# Designing a minibinder against ZapA

The target is the cell division protein ZapA from a Deltaproteobacteria bacterium.

Target sequence: MQVQITIRGRRYTVRGDDSGEDIQELAAELDRRMEEVARRTRSFDEYTVAMLTALNLLSEMARLRLATASRLDELDRDVTSIAAMLEAALPPDGGEADGGAEGSPAPQSEPGGAADPSTEDGTE

Starting binder: MTKKELRKLFKAVLKDLFGDENPKAKKKADSFDDRMDALEEEEEDEDAEDEIVSAIIAFSLIMWALANGKNYEIEEEEN

Modelled complex:
Amino acid sequence: MQVQITIRGRRYTVRGDDSGEDIQELAAELDRRMEEVARRTRSFDEYTVAMLTALNLLSEMARLRLATASRLDELDRDVTSIAAMLEAALPPDGGEADGGAEGSPAPQSEPGGAADPSTEDGTE
Amino acid sequence: MTKKELRKLFKAVLKDLFGDENPKAKKKADSFDDRMDALEEEEEDEDAEDEIVSAIIAFSLIMWALANGKNYEIEEEEN
């Protein structure tokens, strides 16, 4: 699809593979956020309004990303613990012929959150 | 805070948020940074600043859409 949107009086042409309703809603919300920043700062300088709005948005996305990464790390540890408990509960080797109980060649997914020293105030 | 200090903070935030962990987001952030540097070197102040504001808005929308799992191409209209 190809649609035109307007943000702060500026026109943009957007192309994508969907119906275009999602980008139109995002554009309207971005416009609203910029207007709110302009009101709060009492600034008529569009550069400052645009930059502060972008920084607020990036900060919001970064905060959500950190929270998601932490939850994914916890889930990965829990799944690994459950798998280990299941393996320990399997019958002794003499019991199964071809069951291949170690059928998880396993996900070597590295938890990326292990290198988070700067977030000591992870104070949720 | 001056515009120069604000731009410097923005560059630092982009590098902190978009390291090597997300190649699509990093590429868009690097491309935006390059474009901003080029626009800031132009001396036609009125047109250059208008293009800078337009680019910031487009970048914000692109990154927000990407965070929602959507990859759009956005073309800035002439003013």

Every structure and outcome here is a prediction, and none rests on a binding measurement.

## 1. K70L

Binder K70 sits in a loop, where it lies against the target's D22 and forms a salt bridge with it. With leucine in its place, the mutant ranks about level with the starting design, which remains the incumbent. Leucine still touches D22 but cannot pair with its charge, so that bridge seems to add little.

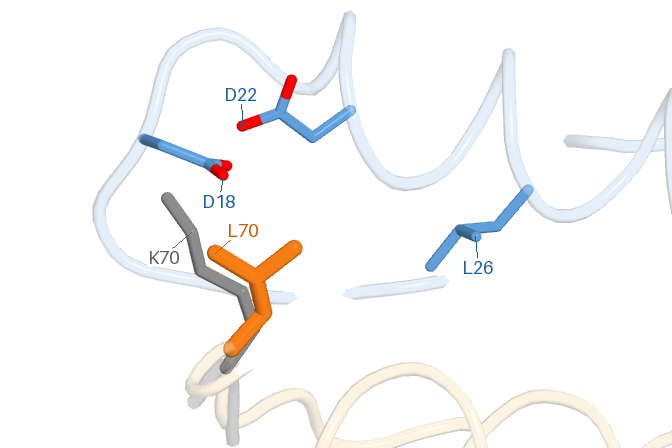
K70L near target D18, D22 and L26, with the old side chain in gray, the new one in orange and target residues in blue. Only one of the repeated predictions is pictured each time, with dashes for its possible hydrogen bonds; the description keeps to bonds found in a majority of the models.

## 2. Y72E

Just before the binder's strand, Y72 nestles among target M1, V14, G16, D18 and I23 and hydrogen bonds to D18. The calculation strongly disfavors this swap. Glutamate reaches only V14 and I23, loses the hydrogen bond and puts a negative charge beside D18. Lost packing and repulsion probably both contribute.

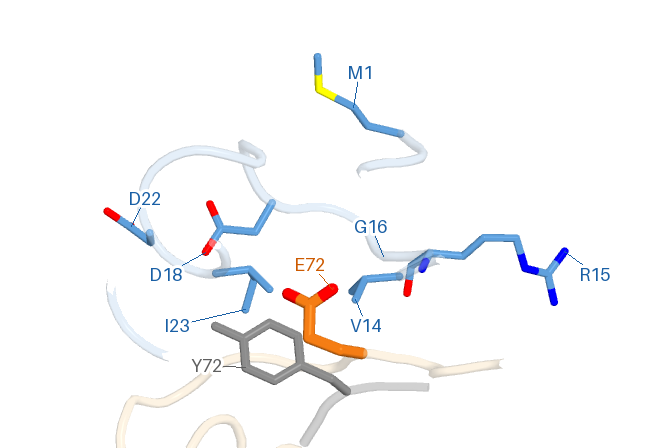
Y72E with target M1, V14, D18 and I23.

## 3. S60T, I74V and E77V

S60, in the binder's third helix, touches target L30, while I74 in the strand rests on target Y12 and V14. Binder E77 pairs its backbone with target R11, contacts R11 and Y12, and hydrogen bonds to T13.

The mutant ranks higher and becomes the incumbent, carrying all three swaps forward. Threonine's extra methyl group extends the contact to target A54. V74 keeps isoleucine's partners, and V77 gives up the T13 hydrogen bond but retains the rest. A snugger helix and valine's liking for extended backbones are plausible reasons, though no swap can be singled out.

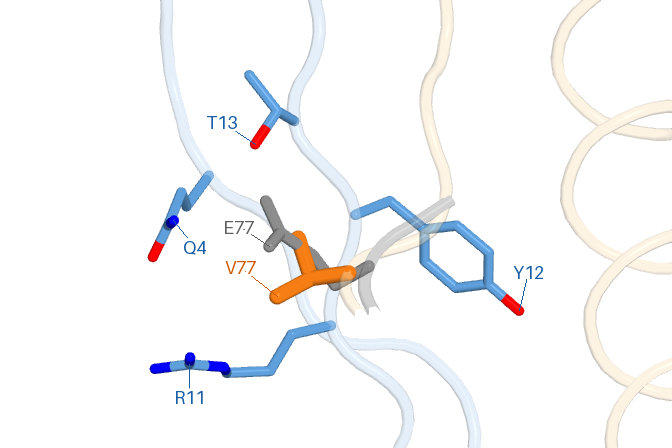
E77V with target R11, Y12 and T13.

## 4. E75D

Binder E75 pairs its strand backbone with target T13. Shortening it to aspartate makes no real difference in silico, and the incumbent stays. D75 keeps the pairing and forms a salt bridge with target R15, so an added charge pair need not bring a gain.

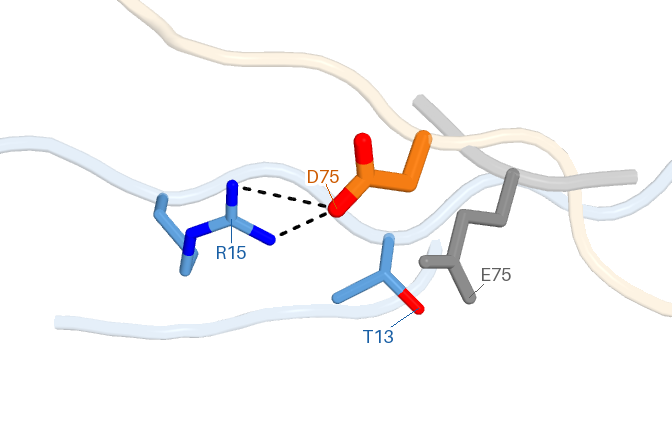
E75D with target T13 and R15.

## 5. F10I, T60S and W64L

F10, in the binder's first helix, covers target M51, A54, L55 and L58. In the third helix, T60 meets target L30 and A54, and W64 spans target L26, E29, L30, L57 and M61.

This mutant ranks far lower and is dropped. I10 loses A54 and L58, S60 loses A54, and L64 no longer reaches L57 or M61. All three side chains shrink, which likely leaves this hydrophobic face poorly filled.

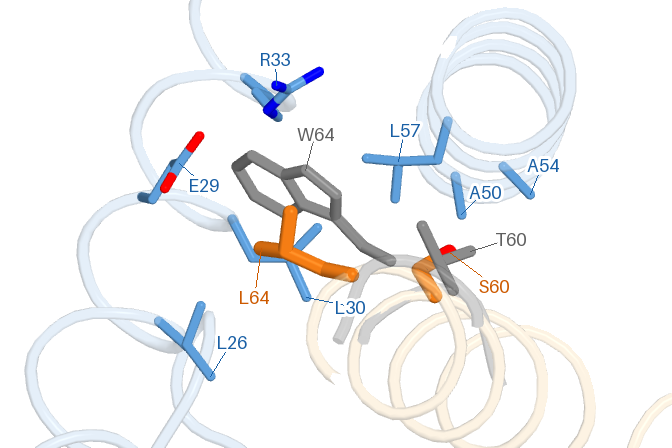
W64L and T60S with target L26, L30, A54 and L57, the old binder overlaid on the new pose.

## 6. L61E

From the binder's third helix, L61 fits among target I23, L26, A27 and L30. Glutamate here underperforms badly in silico, and the mutant cannot be placed on the target with any certainty. The likely cause is the cost of burying a charge among nonpolar side chains with nothing to neutralize it.

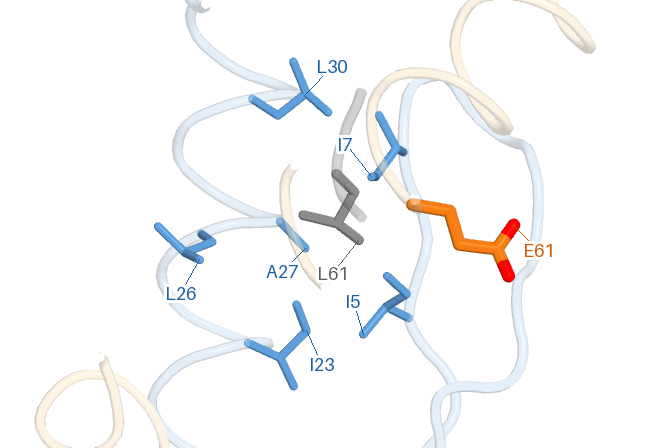
L61E with target I23, L26, A27 and L30, the mutant overlaid on the earlier design's pose.

## 7. V53L, M63K and E73R

In the binder's third helix, V53 contacts target R10, E46 and Y47, and M63 only grazes target L58. Binder E73 pairs its strand backbone with target R15.

The calculation disfavors the trio by a wide margin. The binder shifts on the target and L53 loses Y47, while K63 and R73 keep their predecessors' contacts. Leucine may fit less well than the compact valine, or the new positive charges may be unwelcome, but these effects cannot be separated.

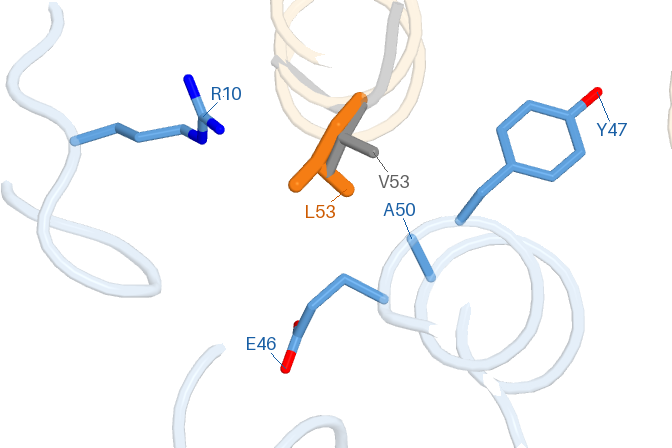
V53L with target R10, E46 and Y47, the old binder overlaid on the new pose.

## 8. W64N

This time binder W64, which bridges target L26, E29 and L30 on one helix and L57 and M61 on another, changes alone. The mutant ranks lower than the incumbent. Small, polar asparagine merely brushes L26, L57 and M61. Together with mutant 5, this suggests that the site needs a broad nonpolar surface like tryptophan's.

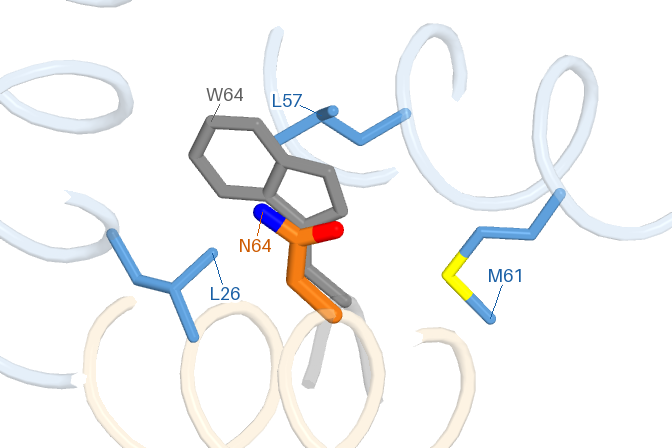
W64N with target L26, L57 and M61, the old binder overlaid on the new pose.

## 9. L14F and L17W

Both swaps are in the binder's first helix, where L14 skims target L58 and L17 lies against target L58, M61 and A62. The pair underperforms in silico and is not kept.

F14 settles onto L58, and W17 adds contact with target R65, including a backbone hydrogen bond. However, binder L9, F10 and V13 lose their contacts with target L55, L58 and S59, respectively. The bulky rings may gain locally while unseating the rest of the helix.

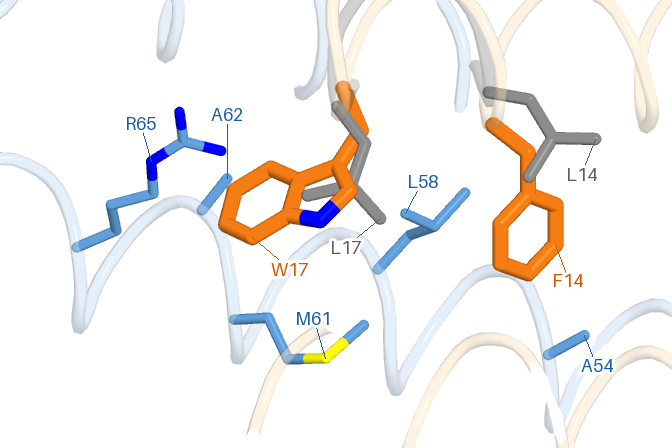
L17W and L14F with target L58, M61, A62 and R65, the old binder overlaid on the new pose.

## 10. L9K, K70R and E73S

Binder L9, in the first helix, touches target L55. In the incumbent, K70 forms salt bridges with target D18 and D22, and E73 pairs its backbone with target R15.

The ranking hardly moves, so the incumbent holds. Lysine still touches L55, presumably through its hydrocarbon stem, and arginine preserves the salt bridges. Serine maintains the strand pairing, which needs no particular side chain.

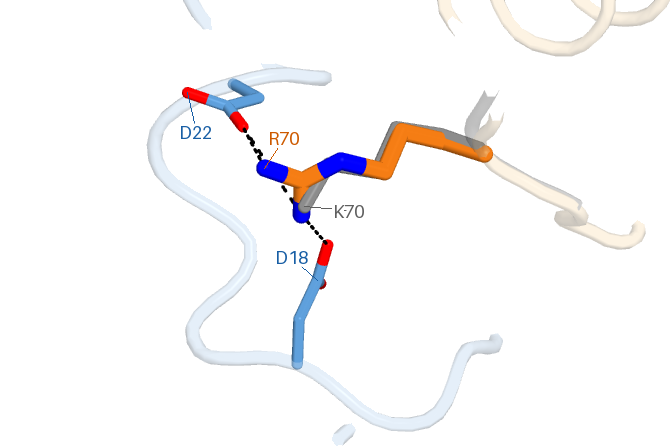
K70R with target D18 and D22.

## 11. D50N

Binder D50, early in the third helix, holds target R10 through a salt bridge and a backbone hydrogen bond. The calculation has no clear preference between mutant and incumbent, and D50 stays. Asparagine keeps the backbone bond and replaces the salt bridge with a neutral hydrogen bond, which appears to be enough.

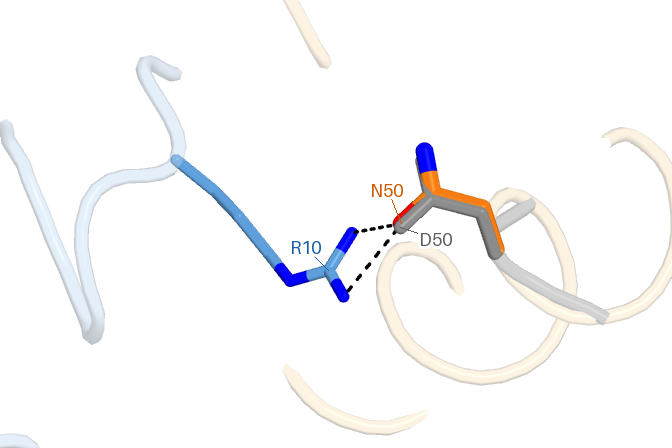
D50N with target R10, the old binder overlaid on the new pose.

## 12. K3L

At the start of the binder's first helix, K3 leans on target Y47 and makes a backbone hydrogen bond with it. Leucine outperforms lysine in silico, making this mutant the incumbent.

L3 itself keeps only the backbone bond. Around it, binder T2 gains a backbone bond to Y47, and binder M1 and L6 reach target M51 and L55, respectively, while F10 and V13 lose some contacts. The benefit may come from a resettling of the helix.

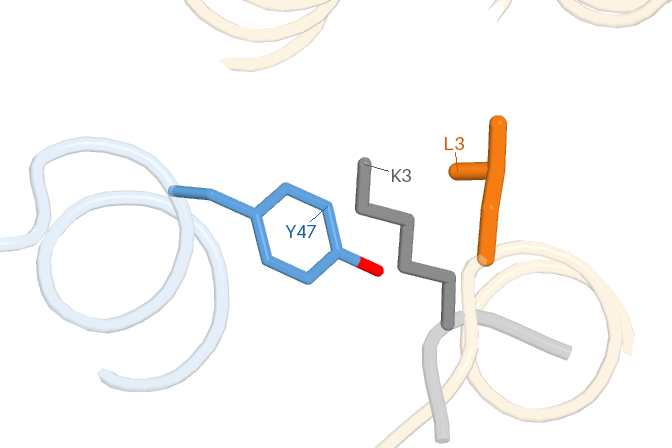
K3L with target Y47.

## 13. F18N and M63Q

Binder F18, in the first helix, has only a glancing contact with target R65, as does M63, in the third, with target L58. The mutant ranks far below the incumbent.

N18 makes no lasting contact and Q63 still grazes L58, while binder I57 and L61 lose target R8 and A27, respectively. These small changes do not readily explain the drop. One possibility is that the original hydrophobic residues support the binder's own fold.

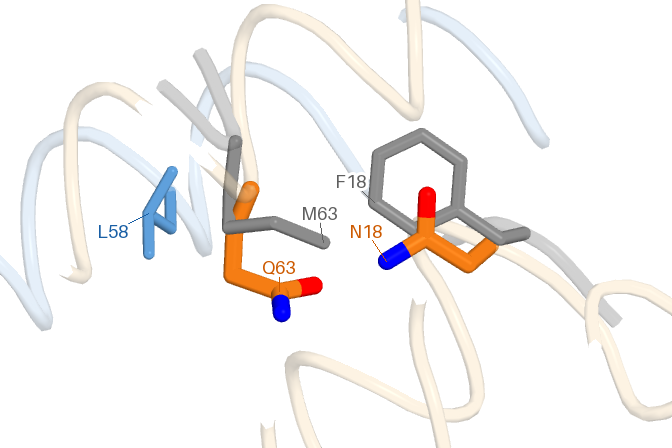
M63Q and F18N, with target L58.

## 14. V13A and L17A

In the binder's first helix, V13 now touches target L58, and L17 contacts target M61 and A62, with a backbone hydrogen bond to R65. The double alanine mutant is favored by the calculation and takes over as incumbent.

The alanines keep those nonpolar contacts, though the R65 bond goes. Meanwhile binder L14 engages target L58, F18 reaches M61, and W64 reaches R33. Small, helix-friendly side chains may let the helix sit closer, a reading consistent with the bulkier mutant 9.

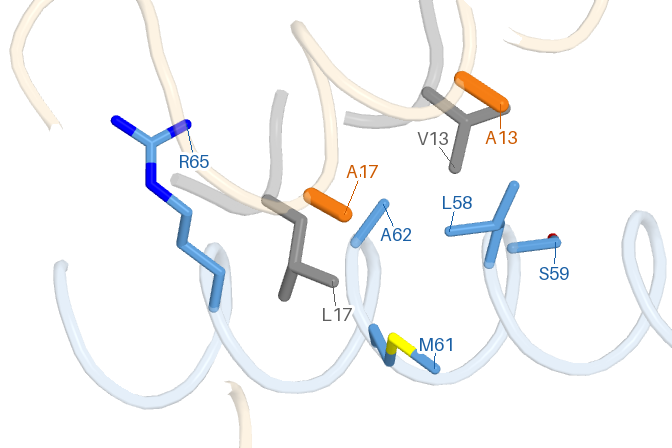
L17A and V13A with target L58, M61, A62 and R65.

## 15. D50E, E75D and E76D

Binder D50 forms a salt bridge with target R10. In the strand, E75 pairs with target T13 and now bridges to R15, while E76 rests against target Y12. Though every charge is preserved, the mutant ranks lower and is set aside.

E50 and D75 keep their salt bridges, but D76 falls away from Y12. Binder S54 loses its side-chain hydrogen bond to Y12, and V74 loses target V14. Since E75D alone was neutral on an earlier incumbent, the other swaps, or the combination, are likelier causes.

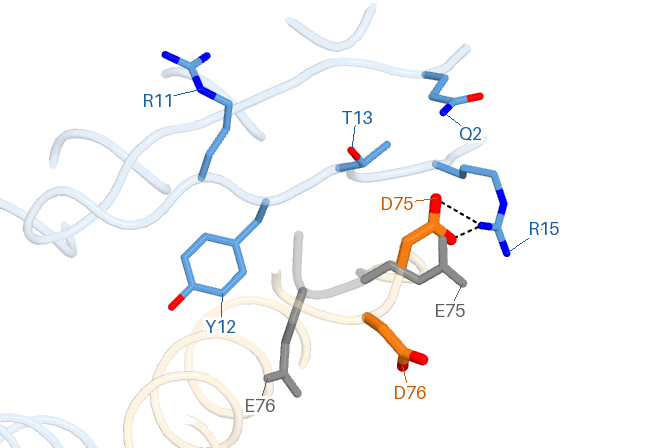
E75D and E76D with target Y12, T13 and R15.

## 16. T60R

Binder T60 tucks against target L30 and A54. Arginine is heavily disfavored by the calculation. It keeps L30, reaches target L57 and hydrogen bonds to the backbone of target T53, but loses A54, and neighboring binder L61 loses target A27. A long, charged side chain probably crowds a spot that accommodates serine or threonine.

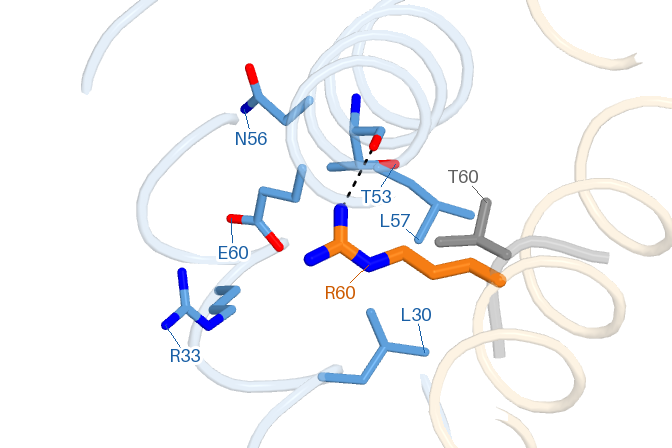
T60R with target L30, T53 and L57, the old binder overlaid on the new pose.

## 17. V53I and A65I

Both positions lie in the binder's third helix, V53 against target R10, E46 and Y47, and A65 just within reach of target I23 and L26. In silico, the mutant underperforms the incumbent.

I53 keeps valine's partners and I65 presses on I23, but binder L61 again loses target A27. Extra bulk at either position may nudge the helix out of its best fit.

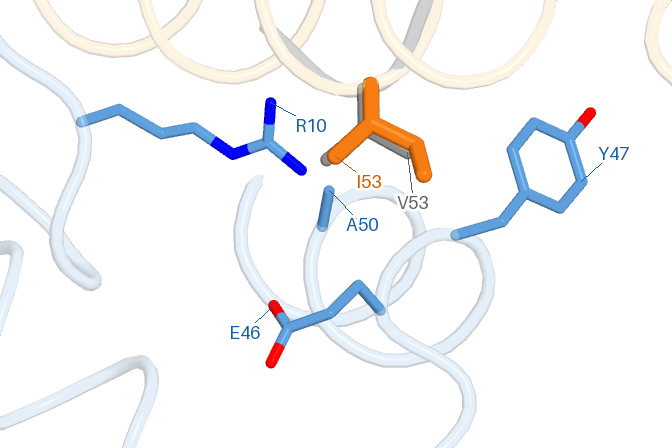
V53I with target R10, E46 and Y47.

## 18. L6I, L14I and E49Q

In the binder's first helix, L6 touches target Y47, M51 and L55, and L14 touches target L58. Binder E49, in the third helix, sits near the like charge of target D45.

The mutant ranks about the same, leaving the incumbent in place. I6 loses L55, I14 keeps L58, and Q49 removes the charge clash while grazing Y47. Either these effects are small or they cancel.

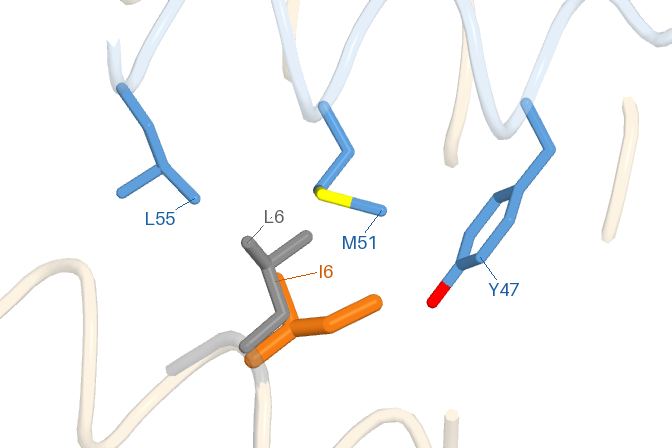
L6I with target Y47, M51 and L55.

## The final design

The best design overall is mutant 14, which carries K3L, V13A, L17A, S60T, I74V and E77V. It ranks far higher than the starting binder, and its interface is predicted with confidence.

Final binder: MTLKELRKLFKAALKDAFGDENPKAKKKADSFDDRMDALEEEEEDEDAEDEIVSAIIAFTLIMWALANGKNYEVEEVEN

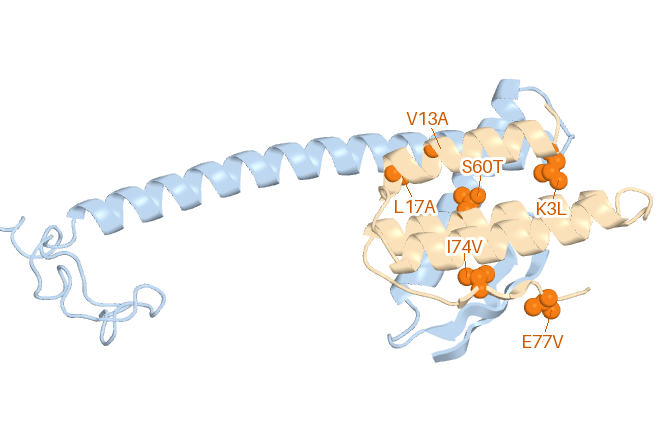
The final complex, with the target in pale blue, the binder in pale orange and side chains that differ from the start as orange spheres.

## What ZapA wants from a binder

The predictions favor a closely fitted, largely nonpolar third helix. Binder position 61 suits leucine among target I23, L26, A27 and L30, and position 64 suits a broad aromatic spanning from target L26 to M61. Position 60 suits a small residue such as threonine, and the favored designs keep V53 and A65 compact.

Along the first helix, they favor hydrophobic contact from L6, F10 and L14 to the target's Y47 to L58 stretch, with leucine at 3 and alanines at 13 and 17. Binder F18 and M63 look worth keeping despite their modest contacts. At the other end, the calculation prefers tyrosine at 72, followed by a strand that pairs with target R11, T13 and R15 and covers Y12 and V14.

The salt bridges from binder positions 50, 70 and 75 appear to matter less. What the predictions disfavor most is a charge at 60, 61 or 72, along with combinations that strip hydrophobic surface from the helices. Added bulk also tends to rank lower, even when it creates new contacts.